# Redesigning a nanobody against FliJ

The target is the flagellar protein FliJ.

Target sequence: MKGFRLDGLLRVRRVQEERTASVLASRTAKLRDSEALRARAQRELSAYGEPGTQLETLRAIAAARASSEAMLAELLAASTLLAAEVDEAKLTHDEARRRVRTLERMEAAHVEAELETELRVEQNRLDEIANGRRARGGEE

Starting nanobody, numbered sequentially along the chain: EVQLVESGGGLVQTGDSLRLSCAASGSISSDNAMAWFRQAPGKQRELVARVSSDGSTLYADFAKVRFTISRDTAKQTVYLQMSSLRPEDTAVYYCAVLDYPFSYWGQGTQVTVSS

Backbone model:
């Protein structure tokens, strides 16, 4: 591959792509865990109003609901931040992946052009051998 | 334990500017995000802007033109510069620090924009 050597750069870019994929996976897992915590908290809040619940004082029930609603607001907001982190990680990963794919296409195109050149040179060499033999045979 | 103290809210008129500040006390890891959220009466708390520890920012669509988030890492302080304020910006503004798995929240500072 004379004149076109991207092996080192491509290797670096592939490592970078792998790193961005790992960050995306980690952030996605954190978001999933945060959403699960929020869903559990929502179910617990809903249970305070169900029939058959043994009655605490009305003040204790009201305080528990208010505290749970505040916690839900904070959990929703935390999930919103984590979702933004996932979106950012996805954009970073998509860009890193595009950079690798672009270099791979450039390398493939260069290898194809190099091969075509080599085939052309070999055909010319064969033609020269044939012409030289014909010229010698033409002496006579 | 991390504690957040917001300041800078108040009553202003349409078109005015305000700068909100939020200082975090306590130990936060080097890989964190600081953010501003807001909550109008009867609405869900919504992200306004976030700045990560490397300085990269993210803004909600309504904030992209008129608001600027910044941070001072040495002081563990995040700022929100709000320009061209409108009545629909009226809300309690909350400071947040996401230092996974923990999130920390301030008590909120009221911003009221009168017509």
């Amino acid at each position: 591959m004379k004149g076109f050597r991207l092996d080192g750069l491509l290797r670096v870019r592939r490592v970078q792509e792998e790193r961005t994929a790992s960050v995306l996976a980690s952030r996605t897992a954190k978001l999933r865990d945060s959403e699960a915590l929020r869903a559990r908290a929502q179910r617990e809040l809903s249970a305070y109003g169900e029939p058959g619940t043994q009655l605490e004082t009305l003040r204790a029930i009201a305080a528990a609901r208010a505290s749970s609603e505040a916690m839900l607001a904070e959990l929703l907001a935390a999930s919103t931040l984590l979702a933004a982190e996932v979106d950012e990680a996805k954009l970073t990963h998509d860009e890193a992946r595009r950079r690798v794919r672009t270099l791979e296409r450039m390398e493939a195109a260069h290898v194809e052009a190099e091969l075509e050149t080599e085939l052309r040179v070999e055909q010319n060499r064969l033609d020269e051998i044939a012409n030289g033999r014909r010229a010698r045979g033409g002496e006579e | 334990e991390v504690q957040l103290v917001e300041s800078g809210g108040g009553l202003v008129q349409t078109g005015d500017s305000l700068r909100l500040s939020c200082a975090a006390s306590g130990s936060i890891s080097s890989d964190n995000a600081m953010a501003w959220f807001r909550q109008a009466p009867g609405k869900q708390r919504e992200l306004v802007a976030r700045v990560s520890s490397d300085g990269s920012t993210l803004y909600a669509d309504f904030a992209k033109v008129r608001f600027t988030i910044s941070r001072d890492t040495a002081k563990q302080t995040v700022y929100l510069q709000m320009s061209s304020l409108r009545p629909e910006d009226t809300a309690v503004y909350y400071c947040a620090v996401l230092d996974y798995p923990f999130s920390y929240w301030g008590q909120g500072t009221q911003v009221t924009v009168s017509s």

Every structure and binding effect described here is a computational prediction rather than a measurement.

## CDR3 and the target's alanines

The first trial makes the replacement S103L in the nanobody's CDR3, where Ser103 only grazes FliJ Ala78. Against the target, the S103L variant is predicted to perform better than the starting design, and it becomes the running best.

Leu103 rests against target Ala77 and Ala78, probably covering a nonpolar patch of helix that serine is too short and polar to use. Elsewhere, binder Arg50 gains packing and a backbone hydrogen bond with target Ala84, and binder Ser56 settles against target Glu88, while binder Phe37 loses target Thr80.

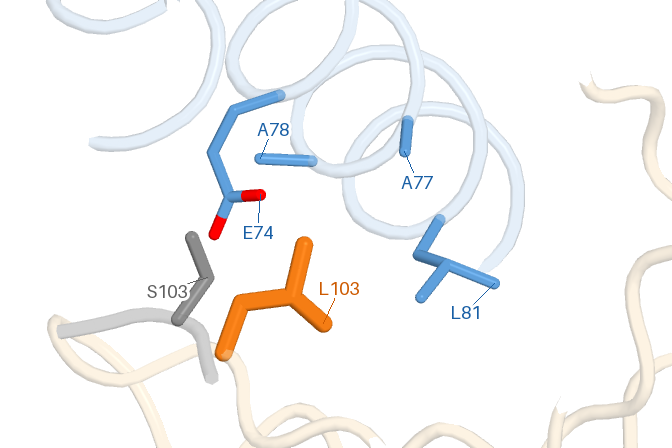
S103L near target Ala77 and Ala78, with the old side chain gray, the new one orange and target residues blue. Dashes in these pictures mark polar contacts in a single prediction; the text goes by what most predictions agree on, which may be fewer bonds.

## Around FliJ Leu81, Leu82 and Glu85

The second trial pairs S52L in CDR2 with Y100V in CDR3. Ser52 just brushes target Glu85, whereas Tyr100 lies against target Lys30 and Leu82. This form is predicted to perform far worse than the running best. It cannot be placed reliably on FliJ, so there are no new contacts to read. Valine may lack the reach of the aromatic ring, but either replacement could be responsible.

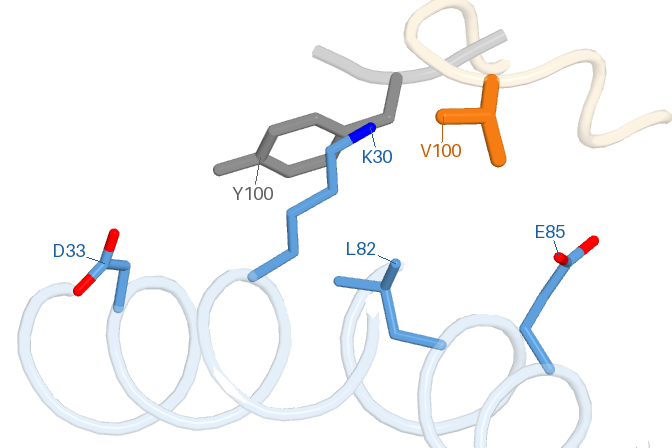
Y100V with target Lys30, Asp33, Leu82 and Glu85.

Next come A35F and S52D. Ala35, in CDR1, meets target Leu81, and Ser52 sits at the edge of target Glu85. The modeling suggests that the pair greatly loosens binding compared with the running best. No dependable pose emerges. Phenylalanine could crowd the target leucine, and aspartate could repel the glutamate.

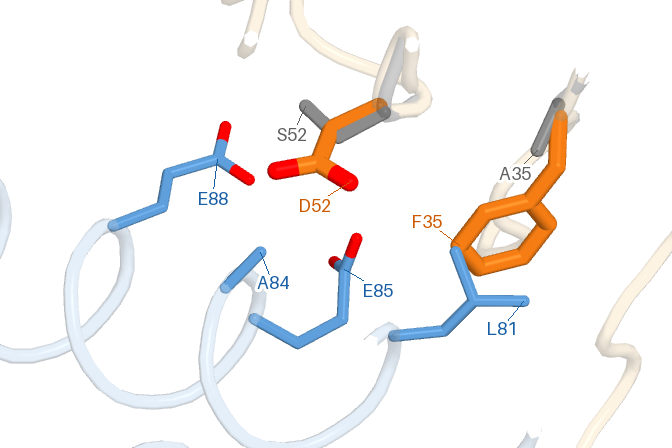
A35F and S52D laid onto the earlier design's pose, with target Leu81, Ala84, Glu85 and Glu88.

The fourth trial takes A35F alone, changing only the methyl group that touches target Leu81. This variant is computed to perform far worse than the running best, again without a credible pose. Phenylalanine here is therefore enough to do the damage, and I suspect the helix lies too close to leave room for a ring.

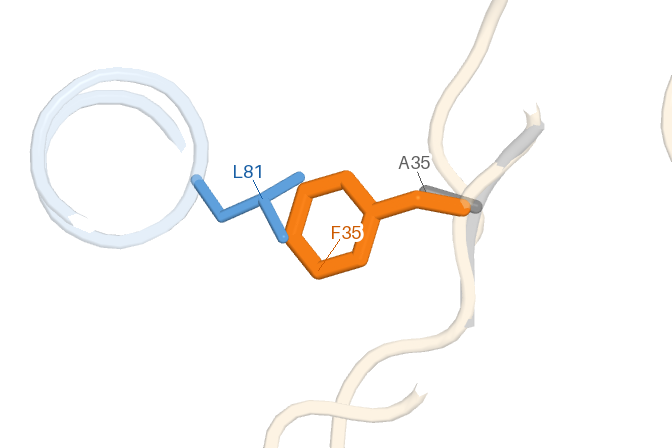
A35F laid onto the earlier design's pose, beside target Leu81.

The fifth trial combines D31T and L98I. Asp31, in CDR1, forms a salt bridge with target Arg27 but also sits near the like charge of target Glu85. Leu98, in CDR3, contacts target Leu81 and Leu82. In the prediction, this form falls far below the running best, and its position on FliJ is unresolved. Isoleucine branches closer to the backbone and might fit the two leucines poorly, though its effect cannot be separated from that of D31T.

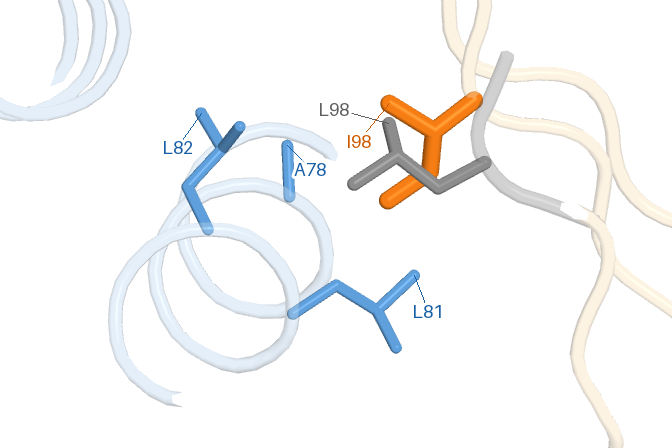
L98I with target Ala78, Leu81 and Leu82.

Y100Q, on its own, replaces the ring that spans target Lys30 and Leu82. The modeling suggests much looser binding than for the running best. There is no trustworthy complex to inspect, but glutamine presumably cannot supply the broad face that tyrosine offers to a leucine and to the hydrocarbon stem of a lysine.

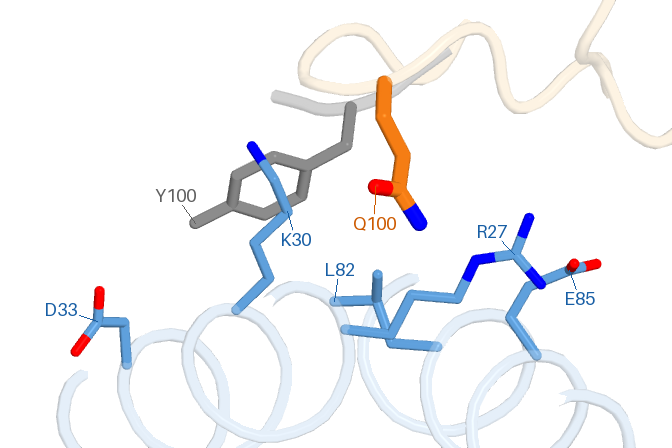
Y100Q with target Arg27, Lys30, Asp33, Leu82 and Glu85.

The seventh trial joins A33L to Y100P. Ala33, in CDR1, touches target Glu85, and Tyr100 covers target Lys30 and Leu82. The variant is predicted to perform far worse than the running best and finds no convincing pose. Proline removes the aromatic ring and constrains the loop, which could be explanation enough, so we learn little about Leu33.

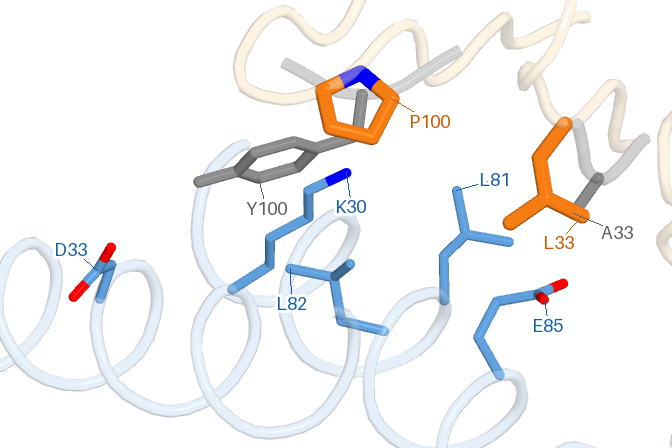
A33L and Y100P with target Lys30, Leu81, Leu82 and Glu85.

## CDR2 and the flanks of the contact

S56P and L103Y arrive together. Ser56 lies against target Glu88 and hydrogen bonds to it, while Leu103 covers target Ala77 and Ala78. This form is expected to perform far worse than the running best, and its placement is uncertain. Proline cannot make the serine's hydrogen bond, and tyrosine may be too large for the alanine patch. Either could matter.

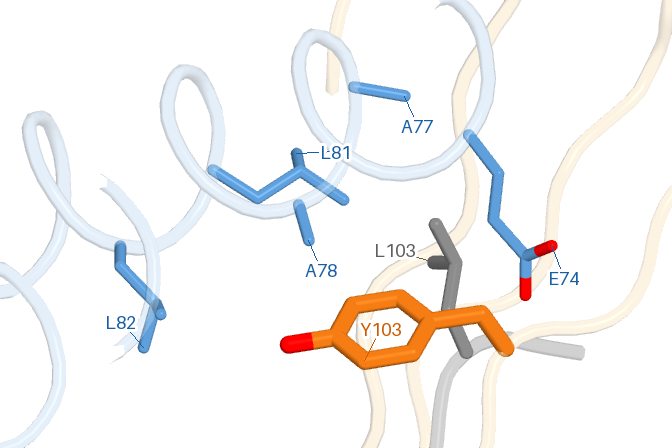
L103Y with target Glu74, Ala77, Ala78, Leu81 and Leu82.

The ninth trial makes S52N alone, at the serine that skims target Glu85. The modeling suggests that it loosens binding sharply relative to the running best. No reliable pose results, and the serine's marginal contact does not explain so large a loss.

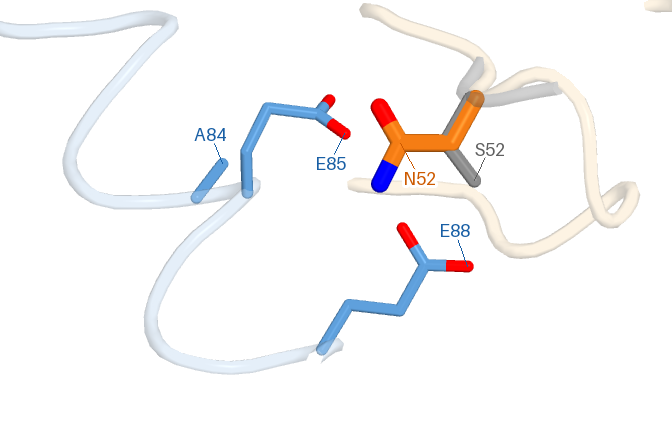
S52N laid onto the earlier design's pose, with target Ala84, Glu85 and Glu88.

L58P replaces a CDR2 leucine that leans on target Ala84. Against the target, this variant is predicted to perform worse than the running best. Pro58 makes only a glancing contact with target Glu88. The binder also loses the Asp31 salt bridge to target Arg27 and the Phe37 contact with target Leu81, which suggests that proline shifts how the whole nanobody sits.

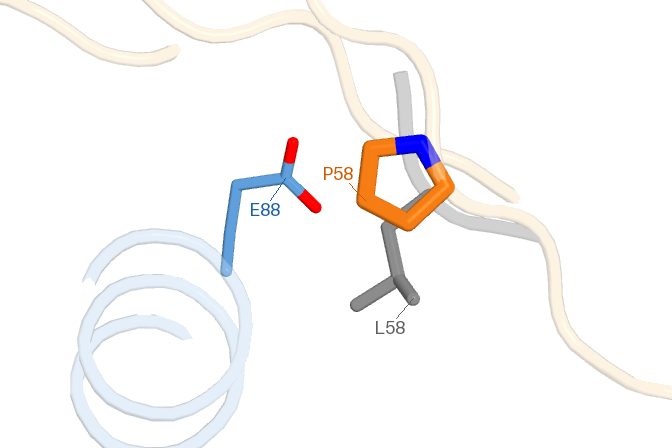
L58P near target Glu88, with the old binder laid onto the new pose.

The eleventh trial combines A35G, at the alanine touching target Leu81, with L103R, at the leucine over target Ala77 and Ala78. This form is computed to fare far worse than the running best, with no well-defined complex. Glycine gives up a methyl contact and arginine brings charge to a nonpolar patch, so both are plausible causes.

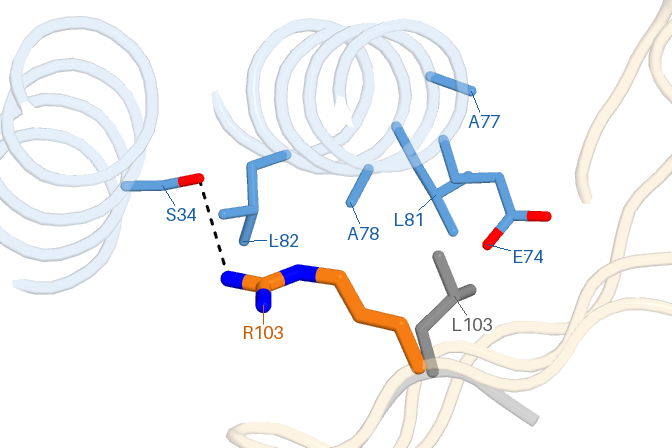
L103R with target Glu74, Ala77, Ala78 and Leu81.

D31S and R50L follow. Asp31 pairs with target Arg27 and lies near target Glu85. Arg50, in CDR2, runs along target Leu81 and Ala84, hydrogen bonds to that alanine's backbone and forms a salt bridge with target Glu85. Modeled binding is far looser than for the running best, and no pose can be trusted. I suspect the loss of arginine's polar contacts, although the trial does not isolate it.

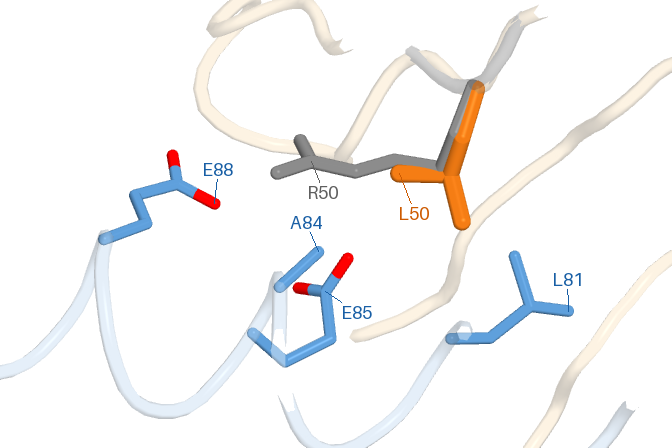
R50L laid onto the earlier design's pose, with target Leu81, Ala84, Glu85 and Glu88.

## The loops facing FliJ Arg27 and the Glu74 to Glu88 stretch

The thirteenth trial pairs D31N, at the aspartate bridging to target Arg27, with L103T, at the leucine on target Ala77 and Ala78. The variant is predicted to perform far worse than the running best and cannot be positioned with confidence. Short, polar threonine may cover the alanines poorly, but D31N could contribute too.

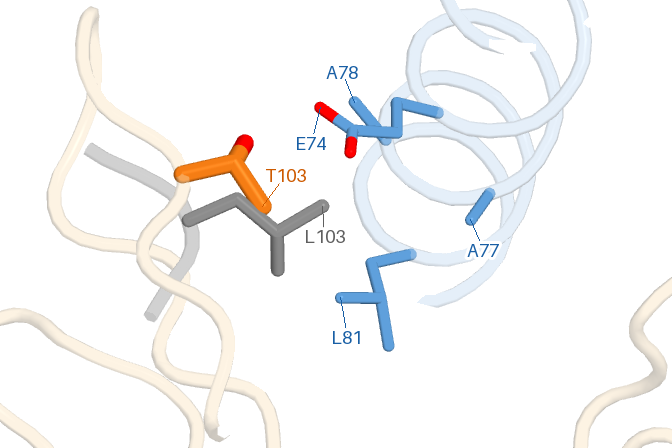
L103T with target Glu74, Ala77, Ala78 and Leu81.

D31E and A33I both fall in CDR1. Asp31 has its salt bridge to target Arg27 and sits close to target Glu85, which Ala33 touches. Against the target, this form is predicted to perform better than the running best, and both replacements are carried forward.

Ile33 reaches target Leu81 as well as Glu85, and binder Ser52 gains a hydrogen bond to that glutamate. Glu31 holds no steady contact, so the salt bridge appears dispensable here. The gain could come from added nonpolar packing, from less repulsion near target Glu85, or from both.

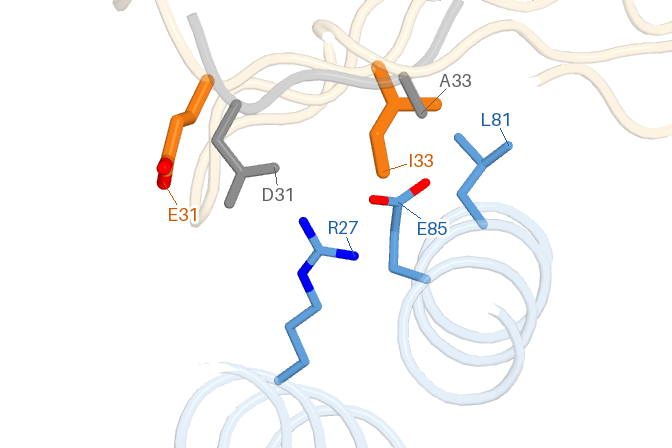
D31E and A33I with target Arg27, Leu81 and Glu85.

On this background, the next trial makes S52N and D54S in CDR2. Ser52 now hydrogen bonds to target Glu85 and Glu88, while Asp54 holds a negative charge close to the latter. The modeled complex suggests that the pair tightens binding compared with the running best, and both are kept.

Asn52 retains both hydrogen bonds and adds packing against target Glu85. Ser54 scarcely meets target Glu88, and binder Arg50 loses its hydrogen bond to the target Ala84 backbone. Since S52N alone fares so badly in the ninth trial, context evidently matters. Removing the repulsive aspartate may supply the benefit, or that change or the altered CDR1 may let asparagine fit.

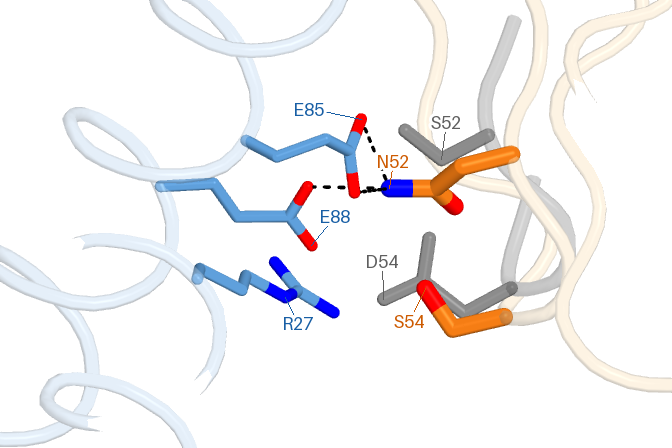
S52N and D54S with target Arg27, Glu85 and Glu88.

The sixteenth trial makes A35Y and L103Y, where Ala35 meets target Leu81 and Leu103 covers target Ala77 and Ala78. The variant is predicted to perform far worse than the running best and yields no reliable pose. Crowding would agree with the earlier aromatic replacements at both sites, though the share of each is unknown.

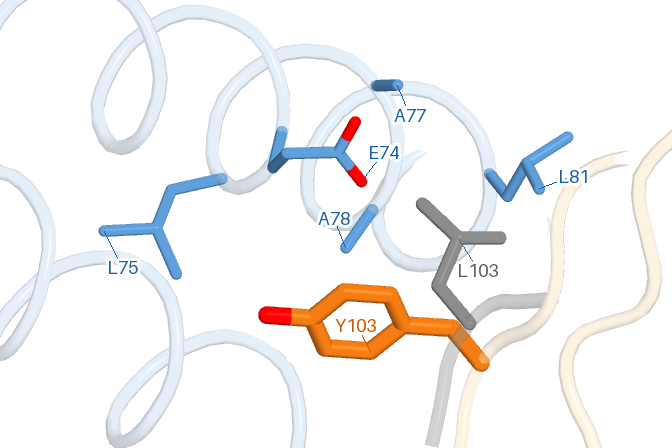
L103Y laid onto the earlier design's pose, with target Glu74, Leu75, Ala77, Ala78 and Leu81.

## The interface as a whole

The best design overall comes from the fifteenth trial and carries D31E, A33I, S52N, D54S and S103L. It is predicted to perform far better than the starting nanobody, with moderate confidence in the modeled interface.

Final sequence: EVQLVESGGGLVQTGDSLRLSCAASGSISSENIMAWFRQAPGKQRELVARVNSSGSTLYADFAKVRFTISRDTAKQTVYLQMSSLRPEDTAVYYCAVLDYPFLYWGQGTQVTVSS

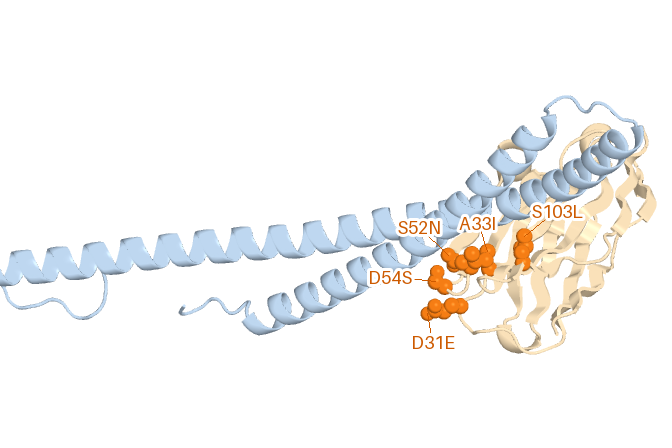
The final complex, with FliJ pale blue, the nanobody pale orange and side chains that differ from the start as orange spheres.

The predictions favor a binder that fits nonpolar side chains around FliJ Leu81 and its helical neighbors. Binder Ile33, Ala35, Phe37 and Leu98 surround that leucine, and an aromatic at position 100 spans target Lys30 and Leu82. Leucine at binder position 103 covers target Ala77 and Ala78. From the framework, Trp105 meets target Glu74 and Ala77, and Leu47 meets target Thr80.

Opposite target Glu85 and Glu88, the predictions favor positive charge and hydrogen bond donors, here binder Arg50 and Asn52. The asparagine is favored only alongside neutral Ser54 and the revised CDR1.

The clearest things to avoid in the binder are a bulky ring at 35, loss of the ring at 100 and proline at 58. Paired replacements also argue, less directly, against giving up Arg50 or Leu98, placing acidic side chains close to the two target glutamates, or putting an aromatic, charged or small polar residue at 103.